Antibody Fv designs against a Magnetococcaceae acyl carrier protein

Target sequence: MSATDAAFTAIRETLSEIIANRGETPPEITLETSVRETVVLDSFEWAEFAIAIELKLGADPFDRMRERNADIHRVADIVALFDPA

Starting Fv (heavy chain H:, light chain L:, each numbered sequentially): VH: DVQLQESGPSLVKPSQTLSLTCSVTGDSISSDDWSWIRKFPGNRLEYMGYVRLNGGTVYNPSLKSRISITRDTSKNQYYLDLNSVTTEDTATYYCANALLYYWGQGTLVTVSA VL: DIVLTQSPATLSVTPGNSVSLSCRASQSVEFHLHWYQQKSHESPRLLIKFASFRNSGIPSRFSGSGSGTDFTLSINSVETEDFGMYFCQQLDRKSSTFGGGTKLEIK

A model of the two together, with the target as the first chain:
Amino acid sequence: MSATDAAFTAIRETLSEIIANRGETPPEITLETSVRETVVLDSFEWAEFAIAIELKLGADPFDRMRERNADIHRVADIVALFDPA
Amino acid sequence: DVQLQESGPSLVKPSQTLSLTCSVTGDSISSDDWSWIRKFPGNRLEYMGYVRLNGGTVYNPSLKSRISITRDTSKNQYYLDLNSVTTEDTATYYCANALLYYWGQGTLVTVSA
Amino acid sequence: DIVLTQSPATLSVTPGNSVSLSCRASQSVEFHLHWYQQKSHESPRLLIKFASFRNSGIPSRFSGSGSGTDFTLSINSVETEDFGMYFCQQLDRKSSTFGGGTKLEIK
């Protein structure tokens, strides 16, 4: 499994778990899924997401977003934070 | 960088409403949830409540209906109103985001006759 | 309401020695437990989030452990700039409670 495939799997599973913890049915999540319109997390949920991703992938996505000055709109943008530099 | 600055009166008389403003720079307040915290003499901290992205609020039950947190996204400010204050409301008041990653400097408000 | 009990209330330590600060919750908070430092005349500073994750810029001598109801903040080789107040905090979308604090002071 490539590093990109592993990152996508971790991100998809984590988003699905957070949505399920609300008591909702998680939607199908793809690289094109919007995190501003389709899967919208509140600030507490984003913090939980960040910790879960750090456990799974070894880095805090918000630290990487800041380091790379990244603009996040879709799941693919989050996955890209874990691409080799 | 996100910066928060409290402003308002330093002295309020008992039974009046304590009103504070938090001015936020470096980011839009419409992109986060925002809180007020206070520190009493003797170093006790209290999370007073927060306003959500959607305008909803969550308040500390101990403050019941005395507290109101509101915002004005056009001014990039949010506000604390605490009604019917007593001397026990004397504290340093801080604004912060709801997760407490960013804090203002704090402003001391004394409630005294 | 969730009550957080910090112990000891005051901890006197010679710089260079290591200390552990305790925070106990009256009911499980899972890993939603955070640690703050507040030095005189400063705003609180987030040290450890979610029980064990150091916030950005926090020296590695600070570490957190625990889950559920029992939590520990450890400071290895205390430095003179570490003296001040330390607070634990439970925080979720519905509520937040702070512990009463531990004062770390020079022996």

All structures and binding changes here came from computational prediction, not from measurement.

Design 1. With H:D33L+H:L99Y+L:R93G, the binder was predicted to hold the target far less firmly than the starting Fv, the first baseline. H:D33 had hydrogen-bonded to target S43, H:L99 had packed against target S43, F44 and A47, and L:R93 had formed salt bridges with target D42 and E45. The variant had no reliable pose, and the loss could not be assigned to one substitution.

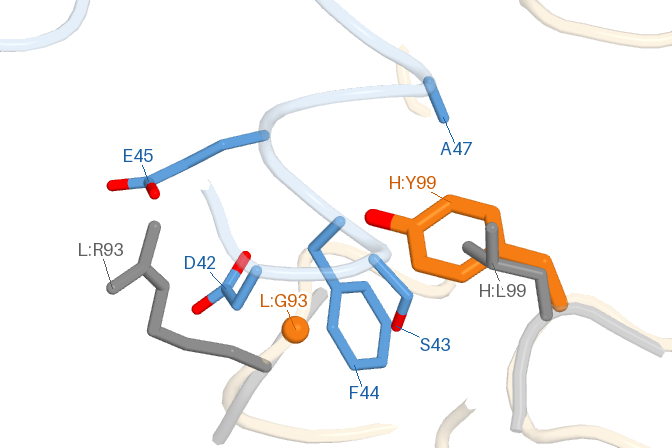
H:L99Y and L:R93G overlaid on the baseline pose near target D42, S43, F44, E45 and A47, with old side chains gray, new ones orange and target residues blue. Each close-up shows one of several predicted models, with close polar atoms joined by dashes; a bond that most other predictions lack is treated as absent in the text.

Design 2. With H:D33Y+H:Y101T+L:D92L in place, the modelled binder appeared to underperform the baseline badly. H:Y101 had only grazed target A47, and L:D92 target F44. Tyrosine at H:33 replaced a compact hydrogen-bond acceptor with a bulky ring, a possible cause, although no dependable complex emerged to show it.

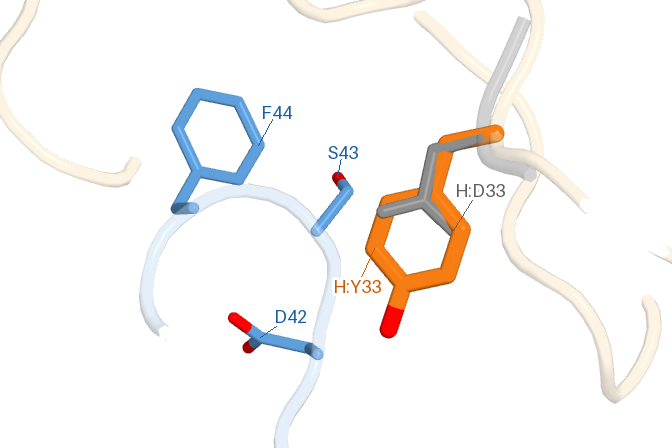
H:D33Y overlaid on the baseline pose near target D42, S43 and F44.

Design 3. H:D33Q+L:S56L+L:R93N greatly weakened predicted binding. Glutamine can hydrogen-bond but is longer than aspartate and uncharged, while asparagine cannot replace the salt bridges of L:R93. L:S56 had merely brushed target D63. The pose was uncertain, and the three effects could not be separated.

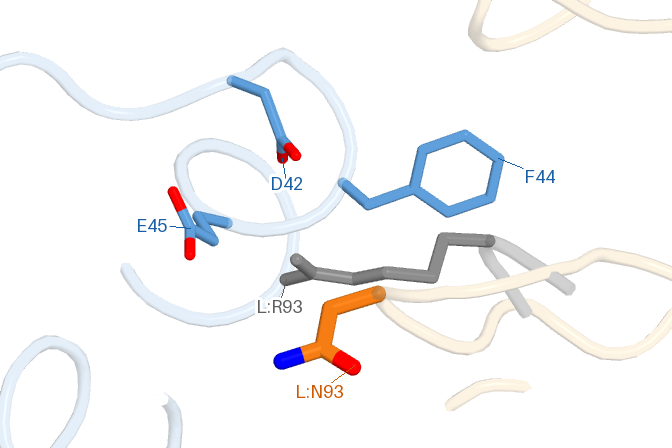
L:R93N beside target D42, F44 and E45.

Design 4. Once edited by H:Y50T+L:S56N, the binder was expected to bind much less strongly, with no trustworthy placement on the target. H:Y50 in CDR-H2 had packed against target F44, and threonine offers far less surface to an aromatic ring. That seemed a likelier cause than altering the faint L:S56 contact, though neither was tested alone.

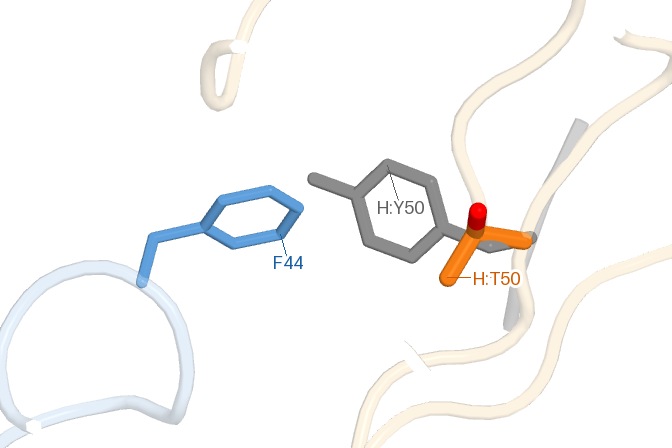
H:Y50T overlaid on the baseline pose near target F44.

Design 5. Introducing H:A98P gave far looser predicted binding. The small H:A98 in CDR-H3 had sat against target F44, and the variant could not be placed with confidence. Proline restricts the backbone and lacks an amide hydrogen, so it may have distorted the loop beside that ring.

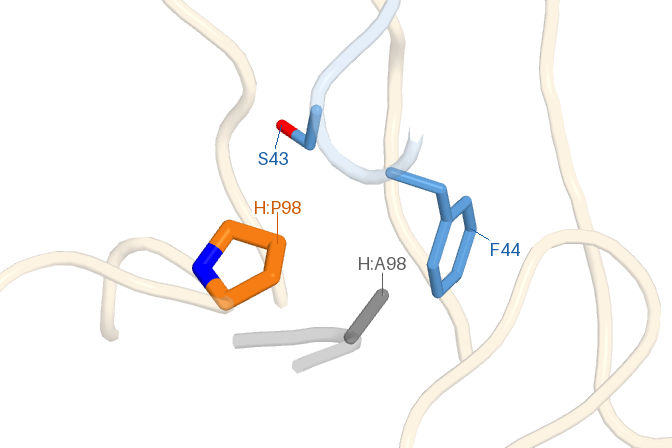
H:A98P beside target S43 and F44.

Design 6. With L:F53I, the binder held the target much less firmly in the model and lacked a convincing pose. L:F53 in CDR-L2 had lain across target I51, E54 and L55. Isoleucine is also hydrophobic, which suggested that this helical patch needed the reach and flat face of the ring.

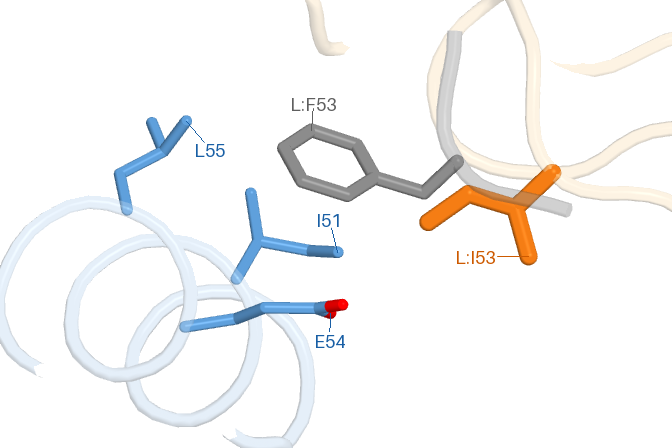
L:F53I beside target I51, E54 and L55.

Design 7. With H:L99V+H:L100A in place, the binder was predicted to outbind the baseline. H:V99 kept the packing against target S43 and F44 but gave up A47, and H:100 had no stable contact before or after. H:D33 gained a hydrogen bond to the backbone of target S43, so the smaller CDR-H3 side chains may have let the target settle closer. The pair was carried forward as the new baseline.

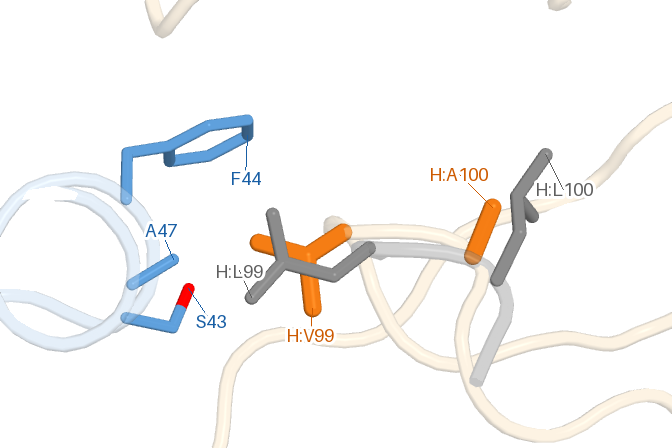
H:L99V and H:L100A near target S43, F44 and A47.

Design 8. L:F50D+L:F53V+L:D92I sharply weakened computed binding and left the pose unresolved. L:F50 had covered target A47, E48 and I51, next to the patch under L:F53. Removing both rings probably stripped the cover from this helix, and aspartate at L:50 could also have repelled target E48. The share due to L:D92I was unknown.

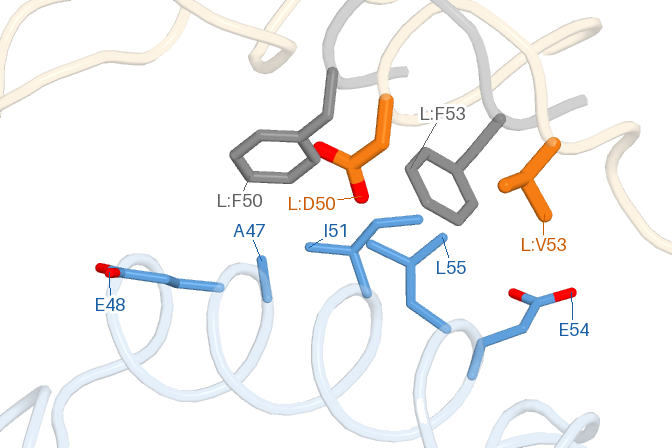
L:F50D and L:F53V near target A47, E48, I51, E54 and L55.

Design 9. Edited by L:D92T, the binder was expected to bind about as strongly as the baseline. Threonine grazed target F44 just as aspartate had, while L:H32 lost its packing against target E48. Neither that contact nor the charge at L:92 seemed essential. The substitution was not kept.

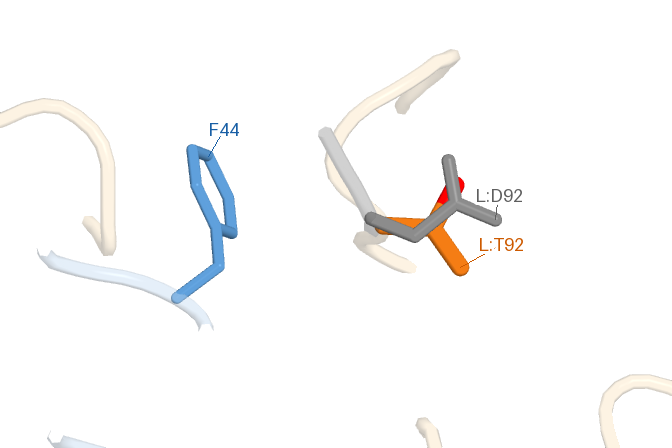
L:D92T beside target F44.

Design 10. Introducing H:Y101F+L:K49N+L:L91F led to much looser modelled binding, without a credible pose. Framework residue L:K49 had formed a salt bridge with target D60, which neutral asparagine cannot make. L:L91 had packed against target F44, where a larger ring might crowd it, and H:101 lost its hydroxyl. Any of these could have contributed.

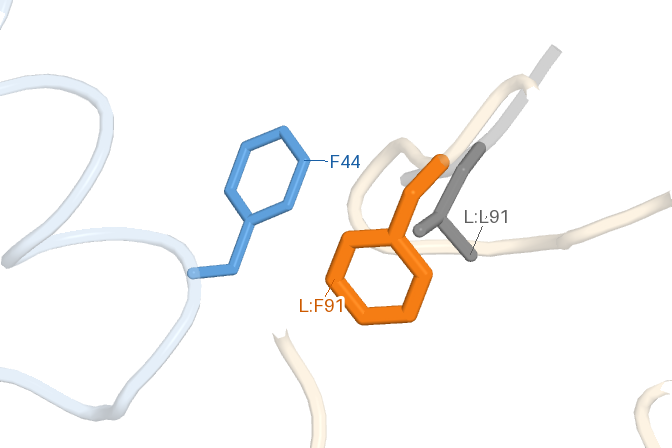
L:L91F beside target F44.

Design 11. With H:D33G, the predicted hold on the target was far weaker, and no pose was dependable. H:D33 in CDR-H1 had packed against target S43 and hydrogen-bonded to both its side chain and its backbone. Glycine has no side chain to do this, and the single substitution pointed to H:D33 as an anchor.

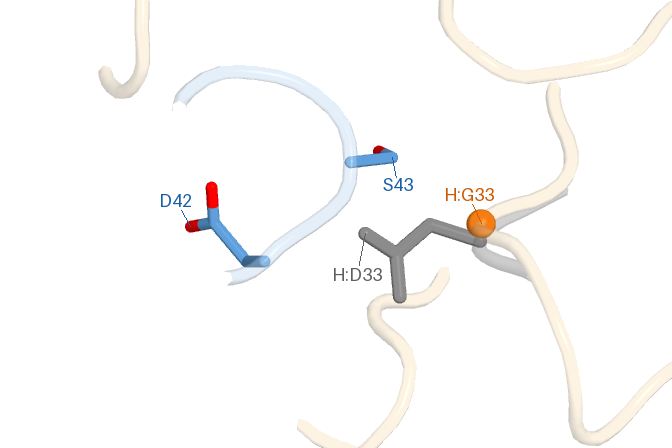
H:D33G overlaid on the baseline pose near target D42 and S43.

Design 12. With H:Y101A in place, the binder appeared to fall far below the baseline in predicted binding, and its placement was uncertain. The slight touch of H:Y101 on target A47 did not explain so large a loss. The tyrosine may instead have supported CDR-H3 or the pairing of the two chains.

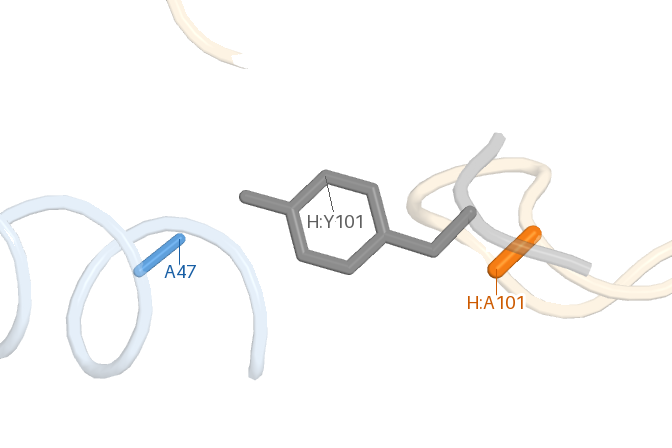
H:Y101A beside target A47.

Design 13. H:D33N severely weakened predicted binding and gave no reliable complex. Asparagine is nearly the size of aspartate, but replaces one accepting oxygen with a donor group and removes the charge. Together with the other H:33 variants, this suggested that the hydrogen bonds to target S43 depended on a short carboxylate.

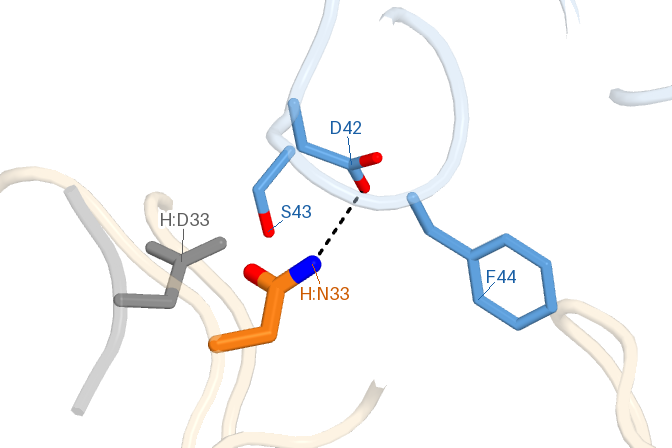
H:D33N beside target D42, S43 and F44.

Design 14. Edited by H:Y101P, the binder was computed to bind far less strongly, again without a settled pose. As with alanine, the light contact with target A47 was too little to account for it. Both substitutions removed the tyrosine side chain, consistent with a structural role, and proline also constrained the backbone.

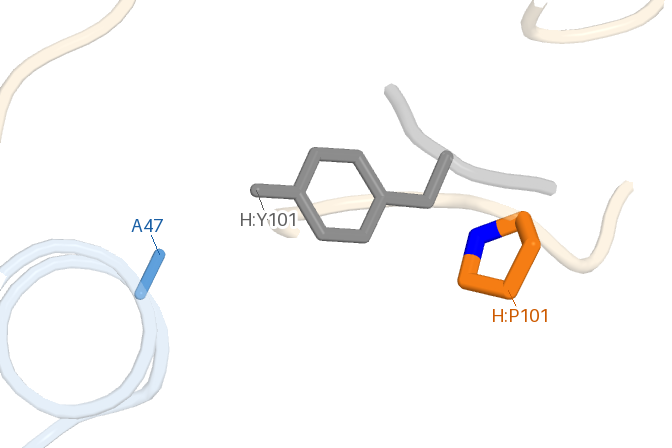
H:Y101P beside target A47.

Design 15. Introducing L:R93S left predicted binding roughly steady. Serine in CDR-L3 still packed against target F44 but lost the salt bridges to target D42 and E45. Arginine had also sat near the like-charged target R22, so relief of that repulsion may have offset the loss. In hindsight, H:33 was the likelier problem in designs 1 and 3. The baseline kept L:R93.

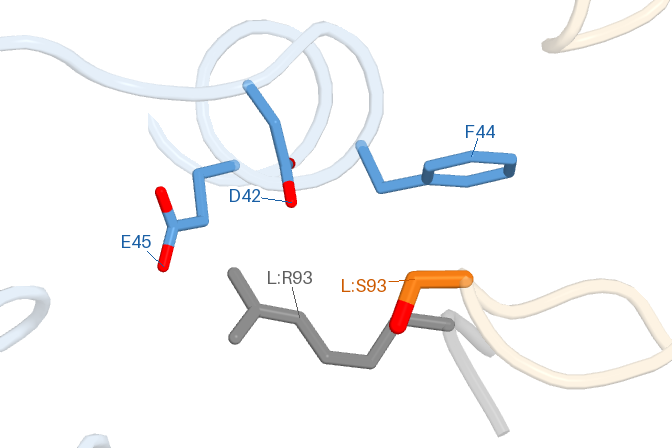
L:R93S beside target D42, F44 and E45.

Design 16. With L:F50L+L:S56N, the modelled binder held the target far less firmly and had no clear pose. Leucine kept L:50 hydrophobic but may not have spanned target A47, E48 and I51 as the ring did. However, L:S56N, near target D63, was also present in design 4 and could not be ruled out.

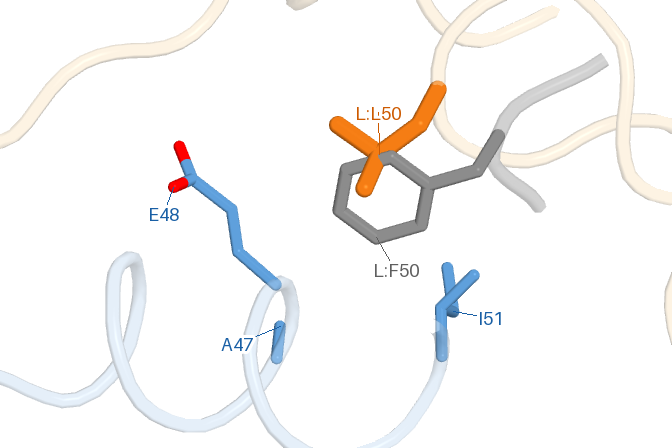
L:F50L beside target A47, E48 and I51.

Design 17. With H:D32G in place, the binder was predicted to outperform the baseline. H:32 only brushed target S43 before and after, but H:L53 gained packing against target D42, while L:H32 lost its contact with target E48. Removing a negative charge near this acidic surface, or making CDR-H1 more flexible, may have allowed the shift. This became the baseline.

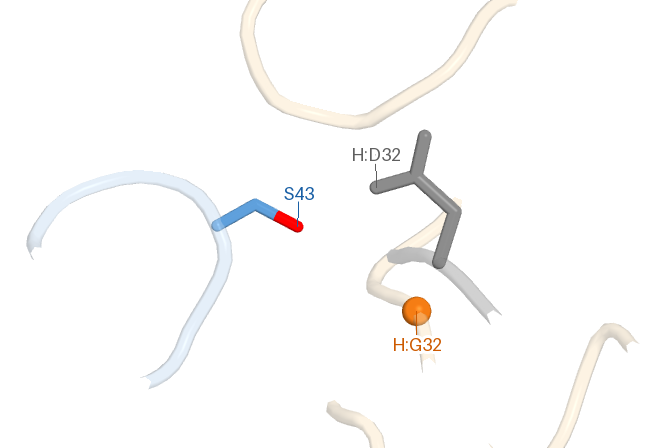
H:D32G beside target S43.

Design 18. H:L53F+L:F31N+L:R54L strengthened predicted binding. H:F53 in CDR-H2 kept the contact with target D42 and extended it to target V40, plausibly through its larger ring. Neither light-chain position made a lasting target contact before or after, but indirect effects remained possible, so the gain belonged to the set. All three were kept.

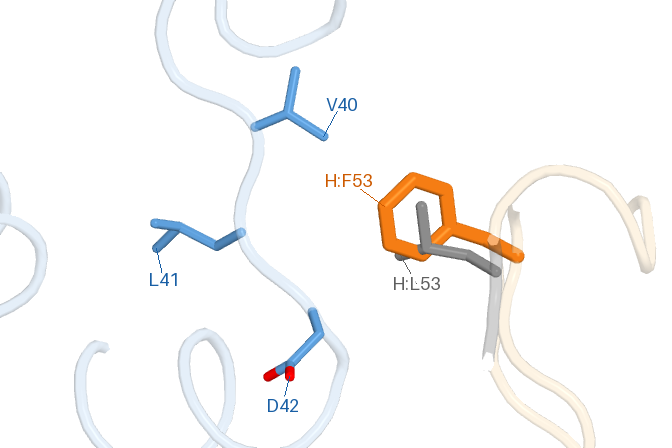
H:L53F beside target V40, L41 and D42.

The best design overall was design 18, which carried H:D32G+H:L53F+H:L99V+H:L100A+L:F31N+L:R54L. It had a confidently modelled interface and was predicted to bind far better than the starting Fv.

Final sequence: VH: DVQLQESGPSLVKPSQTLSLTCSVTGDSISSGDWSWIRKFPGNRLEYMGYVRFNGGTVYNPSLKSRISITRDTSKNQYYLDLNSVTTEDTATYYCANAVAYYWGQGTLVTVSA VL: DIVLTQSPATLSVTPGNSVSLSCRASQSVENHLHWYQQKSHESPRLLIKFASFLNSGIPSRFSGSGSGTDFTLSINSVETEDFGMYFCQQLDRKSSTFGGGTKLEIK

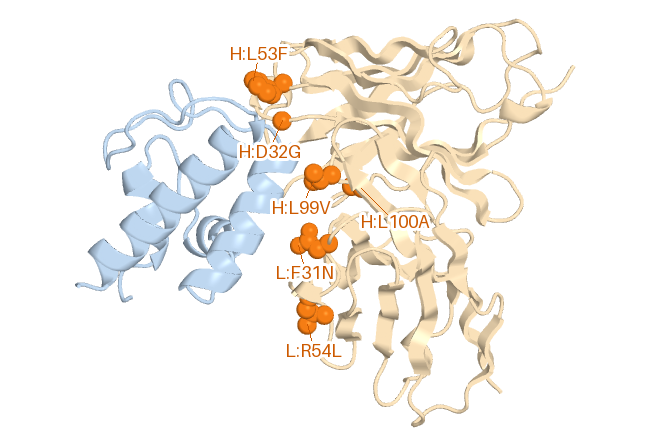
The final complex, with the target pale blue, the binder pale orange and side chains that differ from the start as orange spheres.

The predictions favored a binder that anchored target S43 with aspartate at H:33 and enclosed target F44 with aromatic H:Y50, small H:A98 and aliphatic H:V99 and L:L91. Along the target helix from A47 to L55, they favored aromatic cover from L:F50 and L:F53, with the clearest evidence for L:F53, and tyrosine at H:101. The final interface also included H:F53 against target V40 and D42, a salt bridge from L:K49 to target D60, and a hydrogen bond from H:Y102 to target R66, though none was tested alone.

Predicted gains came from glycine at H:32, smaller side chains at H:99 and H:100 together, and the set containing H:F53. L:92 and L:93 tolerated threonine and serine respectively, so the salt bridges to target D42 and E45 appeared optional. The changes to avoid were replacing H:D33, even with asparagine, putting proline at H:98 or H:101, and trading the rings at L:53 or H:101, and probably H:50 or L:50, for smaller side chains.